A phenylalanine, set on a helix between a pair of aspartates and a tyrosine, was the most distinctive residue of the site considered here on YfcL, a protein from Vibrionaceae. The binder was a 120-residue nanobody, and each mutant was made from and compared with the current lead, the best design up to that point. All structures and binding effects were predicted by computation, and none was measured in a laboratory.

Target sequence: MIQEYEEKILDLIDAMVETASDDELFASGYLRGHISLAAADCEQEGMDEVATLKARVDESLKSNANELNPSDQVLVRNFWASLQEQAG

Starting nanobody: DVQLVESGGGLVQPGGSLRLSCAASGDVSIIKFSGWYRQAPGKQRELVATIAKGGRTAYADSVKGRFTISRDNAKNTVYLQMNSLRPEDTAVYYCNALIKTRSGTVRDYWGQGTLVTVSS

The predicted pose of the binder on its target:
Amino acid sequence: MIQEYEEKILDLIDAMVETASDDELFASGYLRGHISLAAADCEQEGMDEVATLKARVDESLKSNANELNPSDQVLVRNFWASLQEQAG
Amino acid sequence: DVQLVESGGGLVQPGGSLRLSCAASGDVSIIKFSGWYRQAPGKQRELVATIAKGGRTAYADSVKGRFTISRDNAKNTVYLQMNSLRPEDTAVYYCNALIKTRSGTVRDYWGQGTLVTVSS
């Protein structure tokens, strides 16, 4: 369920931010914002599948890539991949 | 607990400026990350600008060069300076923050929103 998945993501971010580098802190906060937007879209459309959320987050990061310089784009994508590996 | 309160919204002519403030109060140790989002009538909420504790920022393409996000850690306040405002900037603006509480937990908080209307 999407809501439970979001909670897992937030708990992982909470666990890491105490020791996070400036890059990791930025990536976690930026990514969390996009996850929240995607989850809200899924909720409005009546979707609750984690796979759908993941696809929406990927689309959101791609569509909004101009918000970030290229190195930050890579940082955020790598962090998103790492979070997915940890959260399932 | 923690509260985020936005202020500074209002009615402004196209080409005008506004400065939004987001003040965090309560059990706040530090704001780790914050951002401004907006929602226009009939549209989905979108990111406007973000700022990390270290000062690193990101901006939506539609506001680059016109909006500036900043923070005052001593006041636990985040600002959005909006210049060259356009009718399409009309929206409710929401503040969001990842805040470390005094207990050491990092949690996500949202403000109630402040309305910005850009109209002649």

Residues were numbered sequentially along each chain, without an antibody numbering scheme, and every edit was in the binder.

## Mutant 1: position 105

Thr105→Val, in CDR3, decreased predicted affinity. The threonine had grazed target Asp14, whereas the valine made no lasting contact. Neighbouring binder Val106 lost its backbone hydrogen bond and packing with that aspartate, and binder Asp61 left target Asn66. New framework packing on target Gly33 and Asp41 apparently did not compensate, and the starting design remained the current lead.

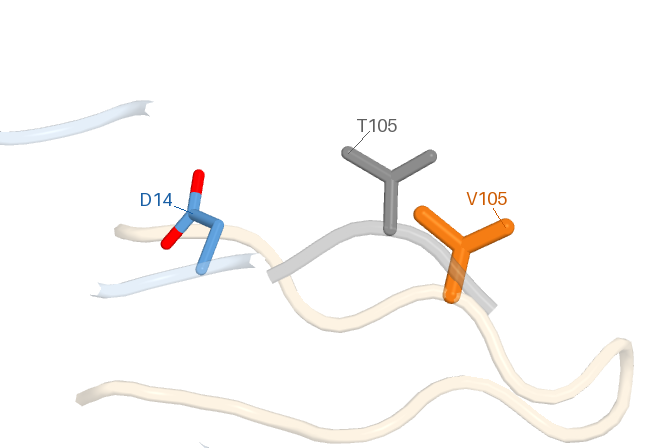
Thr105→Val beside target Asp14, with the old side chain in gray, the new one in orange and the target in blue. These views use one predicted model apiece and draw its polar contacts as dashes; only those that persist from model to model count as bonds in the text.

## Mutant 2: positions 56 and 107

Arg56→Gln with Arg107→Thr was predicted to be very harmful, and the mutant could not be placed reliably on the target. In CDR2, Arg56 had formed salt bridges with target Asp23 and Asp72 while lying against target Phe26. A neutral glutamine could not supply those charge pairs, a plausible cause of the loss. Arg107 had no persistent target contact, but its edit could not be excluded.

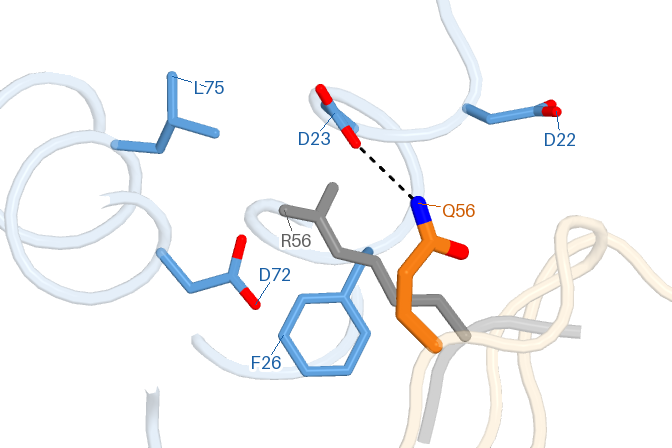
Arg56→Gln among target Asp22, Asp23, Phe26, Asp72 and Leu75.

## Mutant 3: positions 33 and 98

Combining Phe33→Val and Leu98→Arg sharply decreased predicted affinity and left no dependable binding pose. Phe33, in CDR1, had covered target Phe26, Gly29 and Tyr30, and Leu98, in CDR3, had rested on target Arg32. Valine was probably too small to replace the ring, while the new arginine risked repulsion from the target's own. Either could have been responsible.

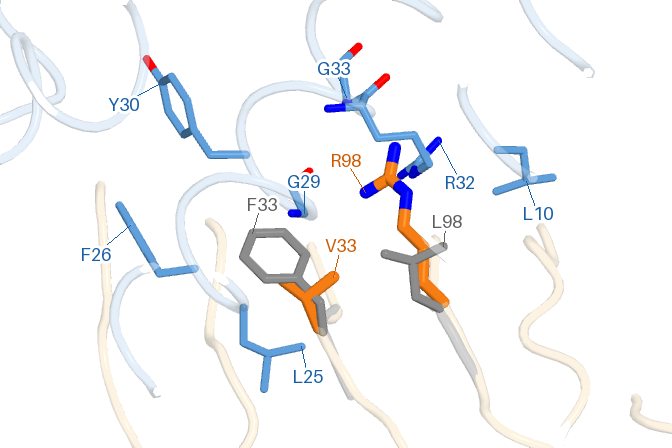
Phe33→Val and Leu98→Arg, superimposed on the current lead's pose, near target Phe26, Gly29, Tyr30 and Arg32.

## Mutant 4: positions 59 and 102

Tyr59→Phe together with Arg102→Thr increased predicted affinity, and both were carried forward. Tyr59, in CDR2, had lightly touched target Glu67; without the hydroxyl, the ring also brushed target Asn66. Position 102 stayed free of steady contact. Elsewhere, binder Gln44 gained packing on target Asp41, and binder Asp108 on target Leu10. This suggested a subtle reseating of the nanobody, attributable to neither edit alone.

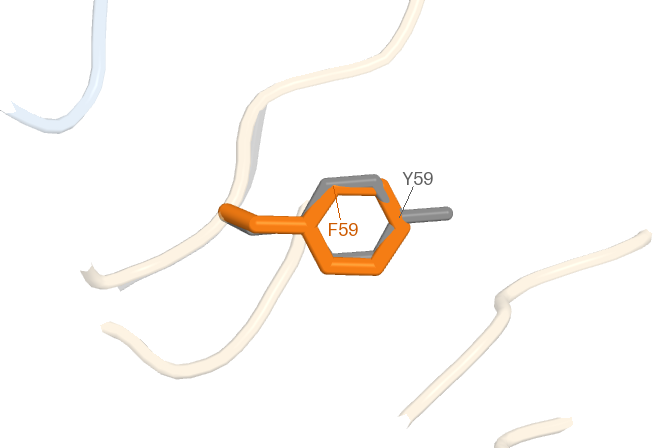
Tyr59→Phe, with no target residue near enough to be drawn.

## Mutant 5: positions 34 and 53

Ser34→Ala and Lys53→Leu were jointly predicted to be harmless but no better, so the current lead stood. Neither serine nor alanine at position 34 engaged the target. Leu53 packed against target Leu25, which the lysine had not done, yet this added hydrophobic contact brought the pair no net benefit.

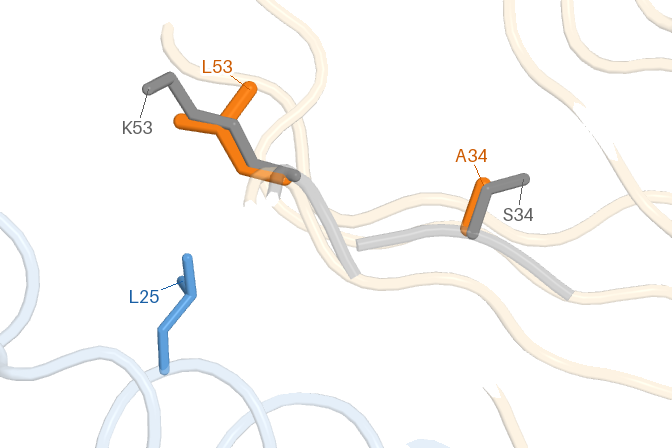
Ser34→Ala and Lys53→Leu with target Leu25.

## Mutant 6: positions 32 and 105

The pairing of Lys32→Leu with Thr105→Val was predicted to be helpful and became the current lead. Lys32, in CDR1, had only skimmed target Val17, whereas leucine packed against it, a natural match of aliphatic side chains. Position 105 kept its faint contact with target Asp14. Since Thr105→Val alone had been unfavourable, Leu32 was the likelier contributor, although the background had since changed.

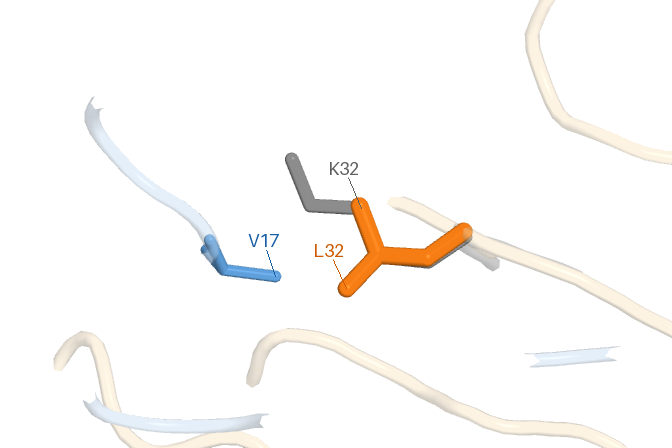
Lys32→Leu beside target Val17.

## Mutant 7: positions 52 and 106

With Ala52→Ser and Val106→Ile, predicted affinity decreased greatly. Ser52 kept the packing on target Phe26, and both it and the backbone of binder Gly54 gained hydrogen bonds to target Asp22. Ile106 still lay against target Asp14 and Val17 but lost the backbone hydrogen bond to Asp14. The larger side chain may have displaced the CDR3 backbone, or the new polar contacts may not have repaid the cost of shedding water.

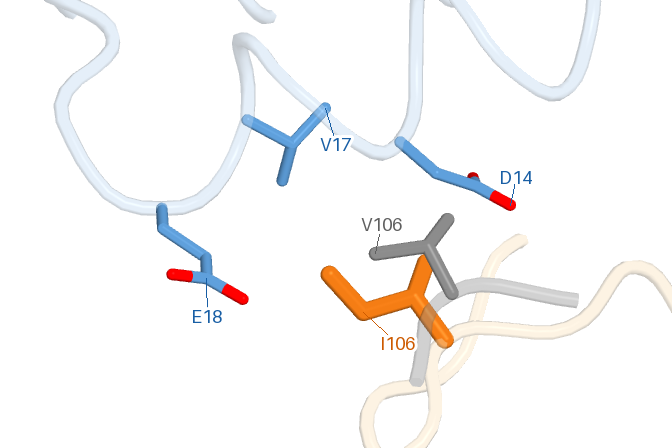
Val106→Ile near target Asp14, Val17 and Glu18.

## Mutant 8: positions 33 and 98

Phe33→Arg plus Leu98→Tyr produced a large decrease in predicted affinity and a different pose. Arg33 formed salt bridges with target Asp23 and Asp72, previously the partners of binder Arg56, and still touched target Phe26. Tyr98, replacing a leucine that by then made only glancing contacts, took over the patch of target Phe26, Gly29 and Tyr30 from Phe33. Individually sensible contacts thus appeared to add up to a poorer arrangement.

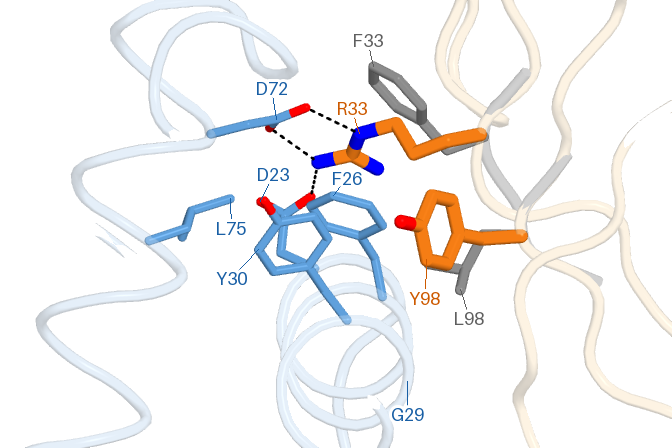
Phe33→Arg and Leu98→Tyr, with the earlier binder superimposed on the mutant's pose, near target Asp23, Phe26, Tyr30 and Asp72.

## Mutant 9: positions 59 and 106

The reversion Phe59→Tyr, accompanied by Val106→Gly, was predicted to be severely harmful, and no reliable complex emerged. Val106 had packed on target Asp14 and Val17 and bonded to Asp14 through its backbone. Glycine removed that side chain and probably loosened the loop. Phe59 had only brushed target Asn66 and Glu67, but restoring the hydroxyl may also have cost something.

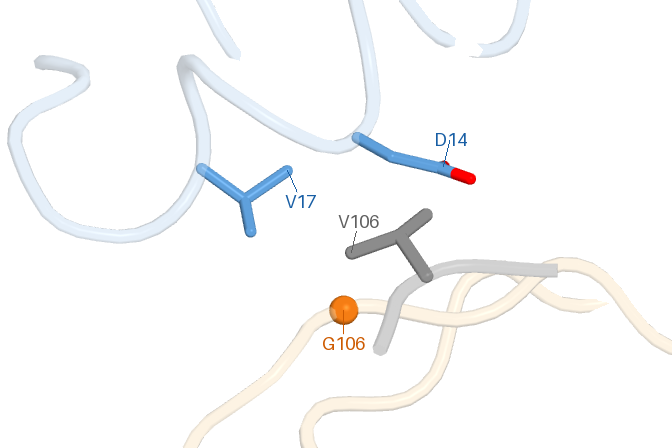
Val106→Gly beside target Asp14 and Val17.

## Mutant 10: positions 56 and 106

Arg56→Ile and Val106→Lys together greatly decreased predicted affinity, leaving the pose uncertain. Isoleucine could not replace the arginine's salt bridges to target Asp23 and Asp72. Lysine might in principle have paired with target Asp14, but it was a long, flexible substitute for a compact valine seated on target Val17. The two effects could not be separated.

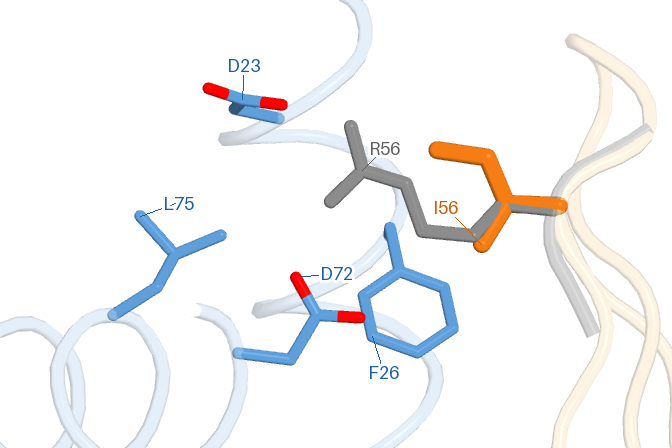
Arg56→Ile, superimposed on the current lead's pose, among target Asp23, Phe26, Asp72 and Leu75.

## Mutant 11: positions 32 and 108

After Leu32→Val and Asp108→Ser, predicted affinity decreased steeply. The shorter Val32 lost the packing on target Val17 and merely grazed target Leu25. In CDR3, Ser108 retained contact with target Leu10 but gave up both the packing and the salt bridge with target Arg32. Lost hydrophobic reach and lost charge pairing were both credible causes.

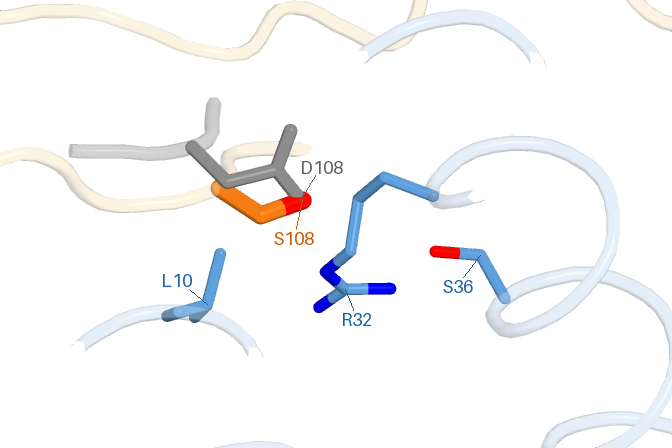
Asp108→Ser near target Leu10, Arg32 and Ser36.

## Mutant 12: positions 59 and 107

Phe59→Tyr, this time with Arg107→Ser, was predicted to be very harmful. Tyr59 kept a light touch on target Glu67 but not Asn66, and position 107 had no steady contact before or after. Binder Leu47, in the framework, lost its packing on target Tyr30. These modest changes did not fully explain so large a decrease.

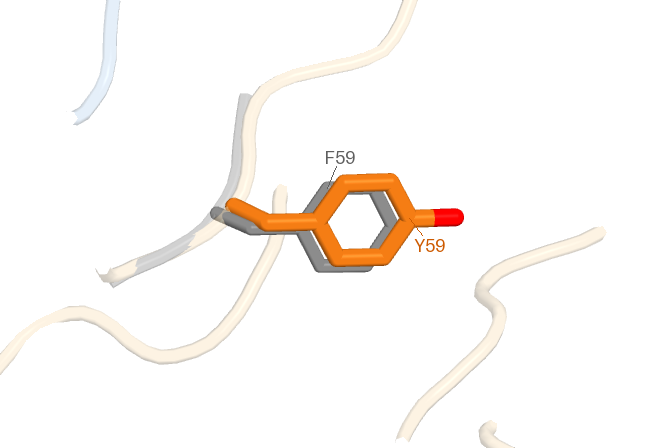
Phe59→Tyr, with no target residue close enough to appear.

## Mutant 13: positions 58 and 108

Ala58→Glu with Asp108→Leu strongly decreased predicted affinity and shifted the pose. Ala58 had sat against target Tyr30, whereas glutamate brought a negative charge near target Asp72. Leu108 still packed on target Arg32 but could not form the salt bridge. Both edits therefore seemed electrostatically unfavourable. The binder gained contacts with target Asp22, Leu25 and Glu67, but its Phe33, Tyr37 and Gln44 lost packing on target Tyr30, Leu37 and Asp41, respectively.

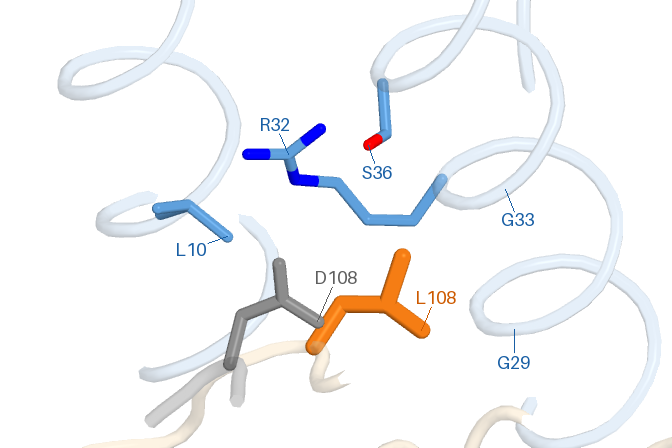
Asp108→Leu among target Leu10, Gly29, Arg32, Gly33 and Ser36.

## Mutant 14: position 59

Phe59→Val alone caused a large decrease in predicted affinity. The ring had made only marginal contact with target Asn66 and Glu67, and valine kept the latter. However, binder Leu47 exchanged target Tyr30 and Glu67 for target His34, and binder Arg56 lost its packing on target Asp23. The phenylalanine probably acted indirectly, by holding nearby binder residues in place.

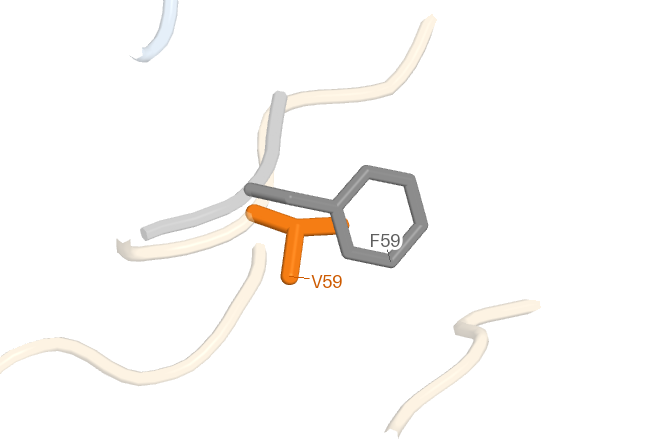
Phe59→Val, with no target residue within drawing range.

## Mutant 15: position 104

Gly104→Ala left predicted affinity essentially unchanged and was not retained. Both residues only skimmed target Asp14, suggesting that this part of CDR3 had room for a methyl group but little for it to grip.

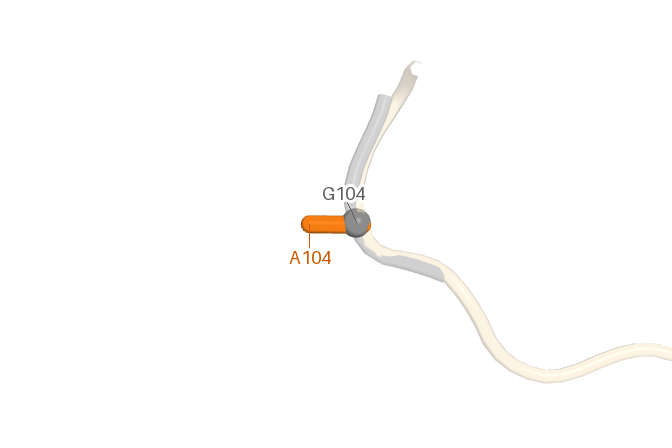
Gly104→Ala, with no target residue near enough to be shown.

## Mutant 16: positions 50 and 53

Thr50→Ala and Lys53→Leu, both in CDR2, increased predicted affinity and entered the current lead. Ala50 gave up the threonine's faint contact with target Tyr30, while Leu53 gained one with target Leu25. A new hydrogen bond joined the backbones of binder Phe59 and target Glu67. The smaller residue at position 50 may have let this strand settle closer, although neither edit was tested alone.

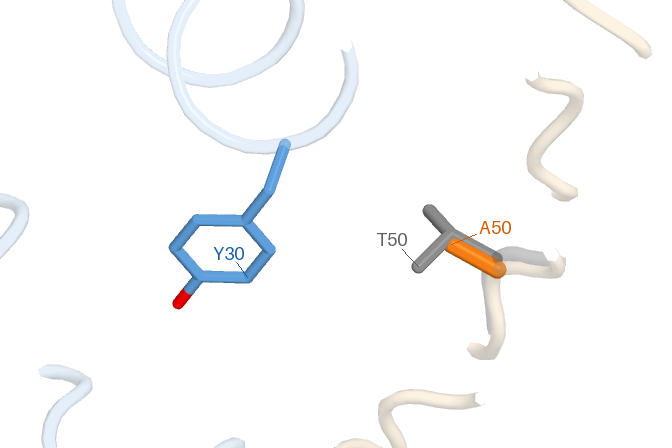
Thr50→Ala beside target Tyr30.

## Mutant 17: positions 33 and 104

Phe33→Tyr combined with Gly104→Lys was predicted to be harmful. Tyrosine covered target Phe26, Gly29 and Tyr30 as phenylalanine had, and Lys104 only grazed target Asp14, forming no salt bridge. The backbone bond between binder Phe59 and target Glu67 disappeared. The added hydroxyl may have disturbed the fit, but the local contacts did not identify the cause.

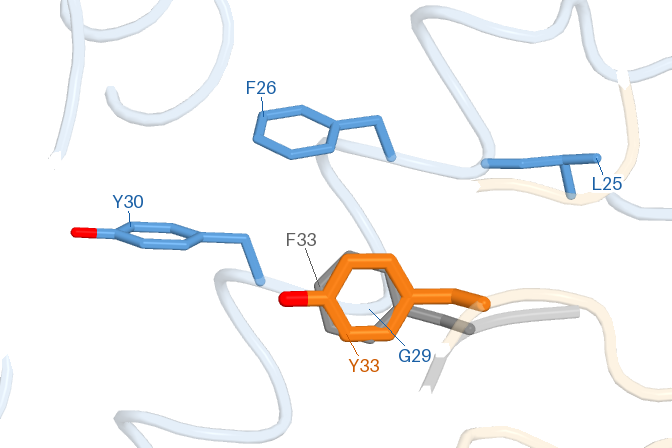
Phe33→Tyr among target Leu25, Phe26, Gly29 and Tyr30.

## Mutant 18: position 100

Lys100→Leu, in CDR3, increased predicted affinity and was kept. The lysine had formed a salt bridge with target Glu18, whereas leucine made no stable target contact, so the contacts did not explain the gain. Exposed salt bridges often contribute little, and leucine may have better supported the loop's conformation.

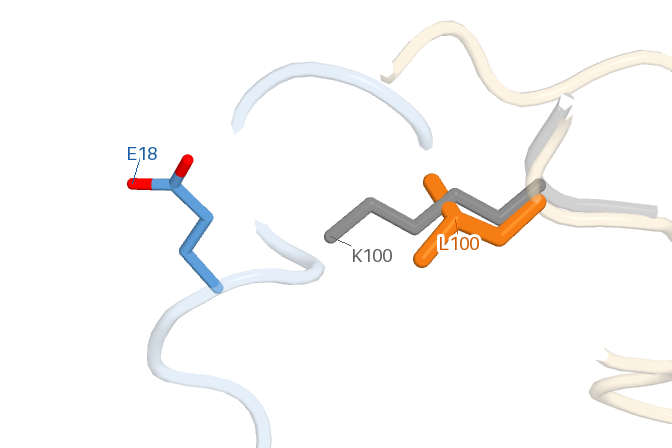
Lys100→Leu with target Glu18.

## The final design and the target's preferences

Mutant 18 was the best design overall, with a predicted affinity far above that of the starting nanobody. It carried Lys32→Leu, Thr50→Ala, Lys53→Leu, Tyr59→Phe, Lys100→Leu, Arg102→Thr and Thr105→Val, and its interface was modelled with confidence.

Final nanobody: DVQLVESGGGLVQPGGSLRLSCAASGDVSIILFSGWYRQAPGKQRELVAAIALGGRTAFADSVKGRFTISRDNAKNTVYLQMNSLRPEDTAVYYCNALILTTSGVVRDYWGQGTLVTVSS

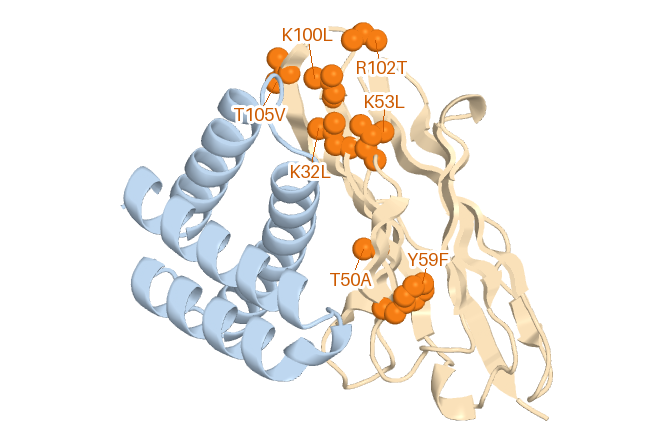
The final complex, with the target in pale blue, the binder in pale orange and the side chains that differ from the start as orange spheres.

The predictions favoured an aromatic centre flanked by complementary charges. Binder Phe33 covered target Phe26, Gly29 and Tyr30, with small alanines at binder positions 52 and 58 fitting against the two target rings. On one side, binder Arg56 paired with target Asp23 and Asp72; on the other, binder Asp108 paired with target Arg32. Aliphatic Leu32 and Val106 of the binder met target Val17, and the Val106 backbone bonded to target Asp14. The framework extended the interface, with Tyr37 and Arg45 on target Leu37, Gln44 on target Asp41, Leu47 on target Tyr30 and Glu67, and Asp61 and Lys64 at target Asn66.

Predicted gains came from the margins of this core, in designs with phenylalanine at binder position 59, alanine at 50 and leucine at 32, 53 and 100. The predictions disfavoured mutants that removed the charge at binder position 56 or 108, replaced Phe33 or Val106, placed an acid at 58, or shortened the side chain at 32 or 59. Most of these edits came in pairs, so their individual roles remained inferences. Among these preferences, the directly isolated ones were phenylalanine over valine at 59 and leucine over lysine at 100, both side chains with little or no target contact.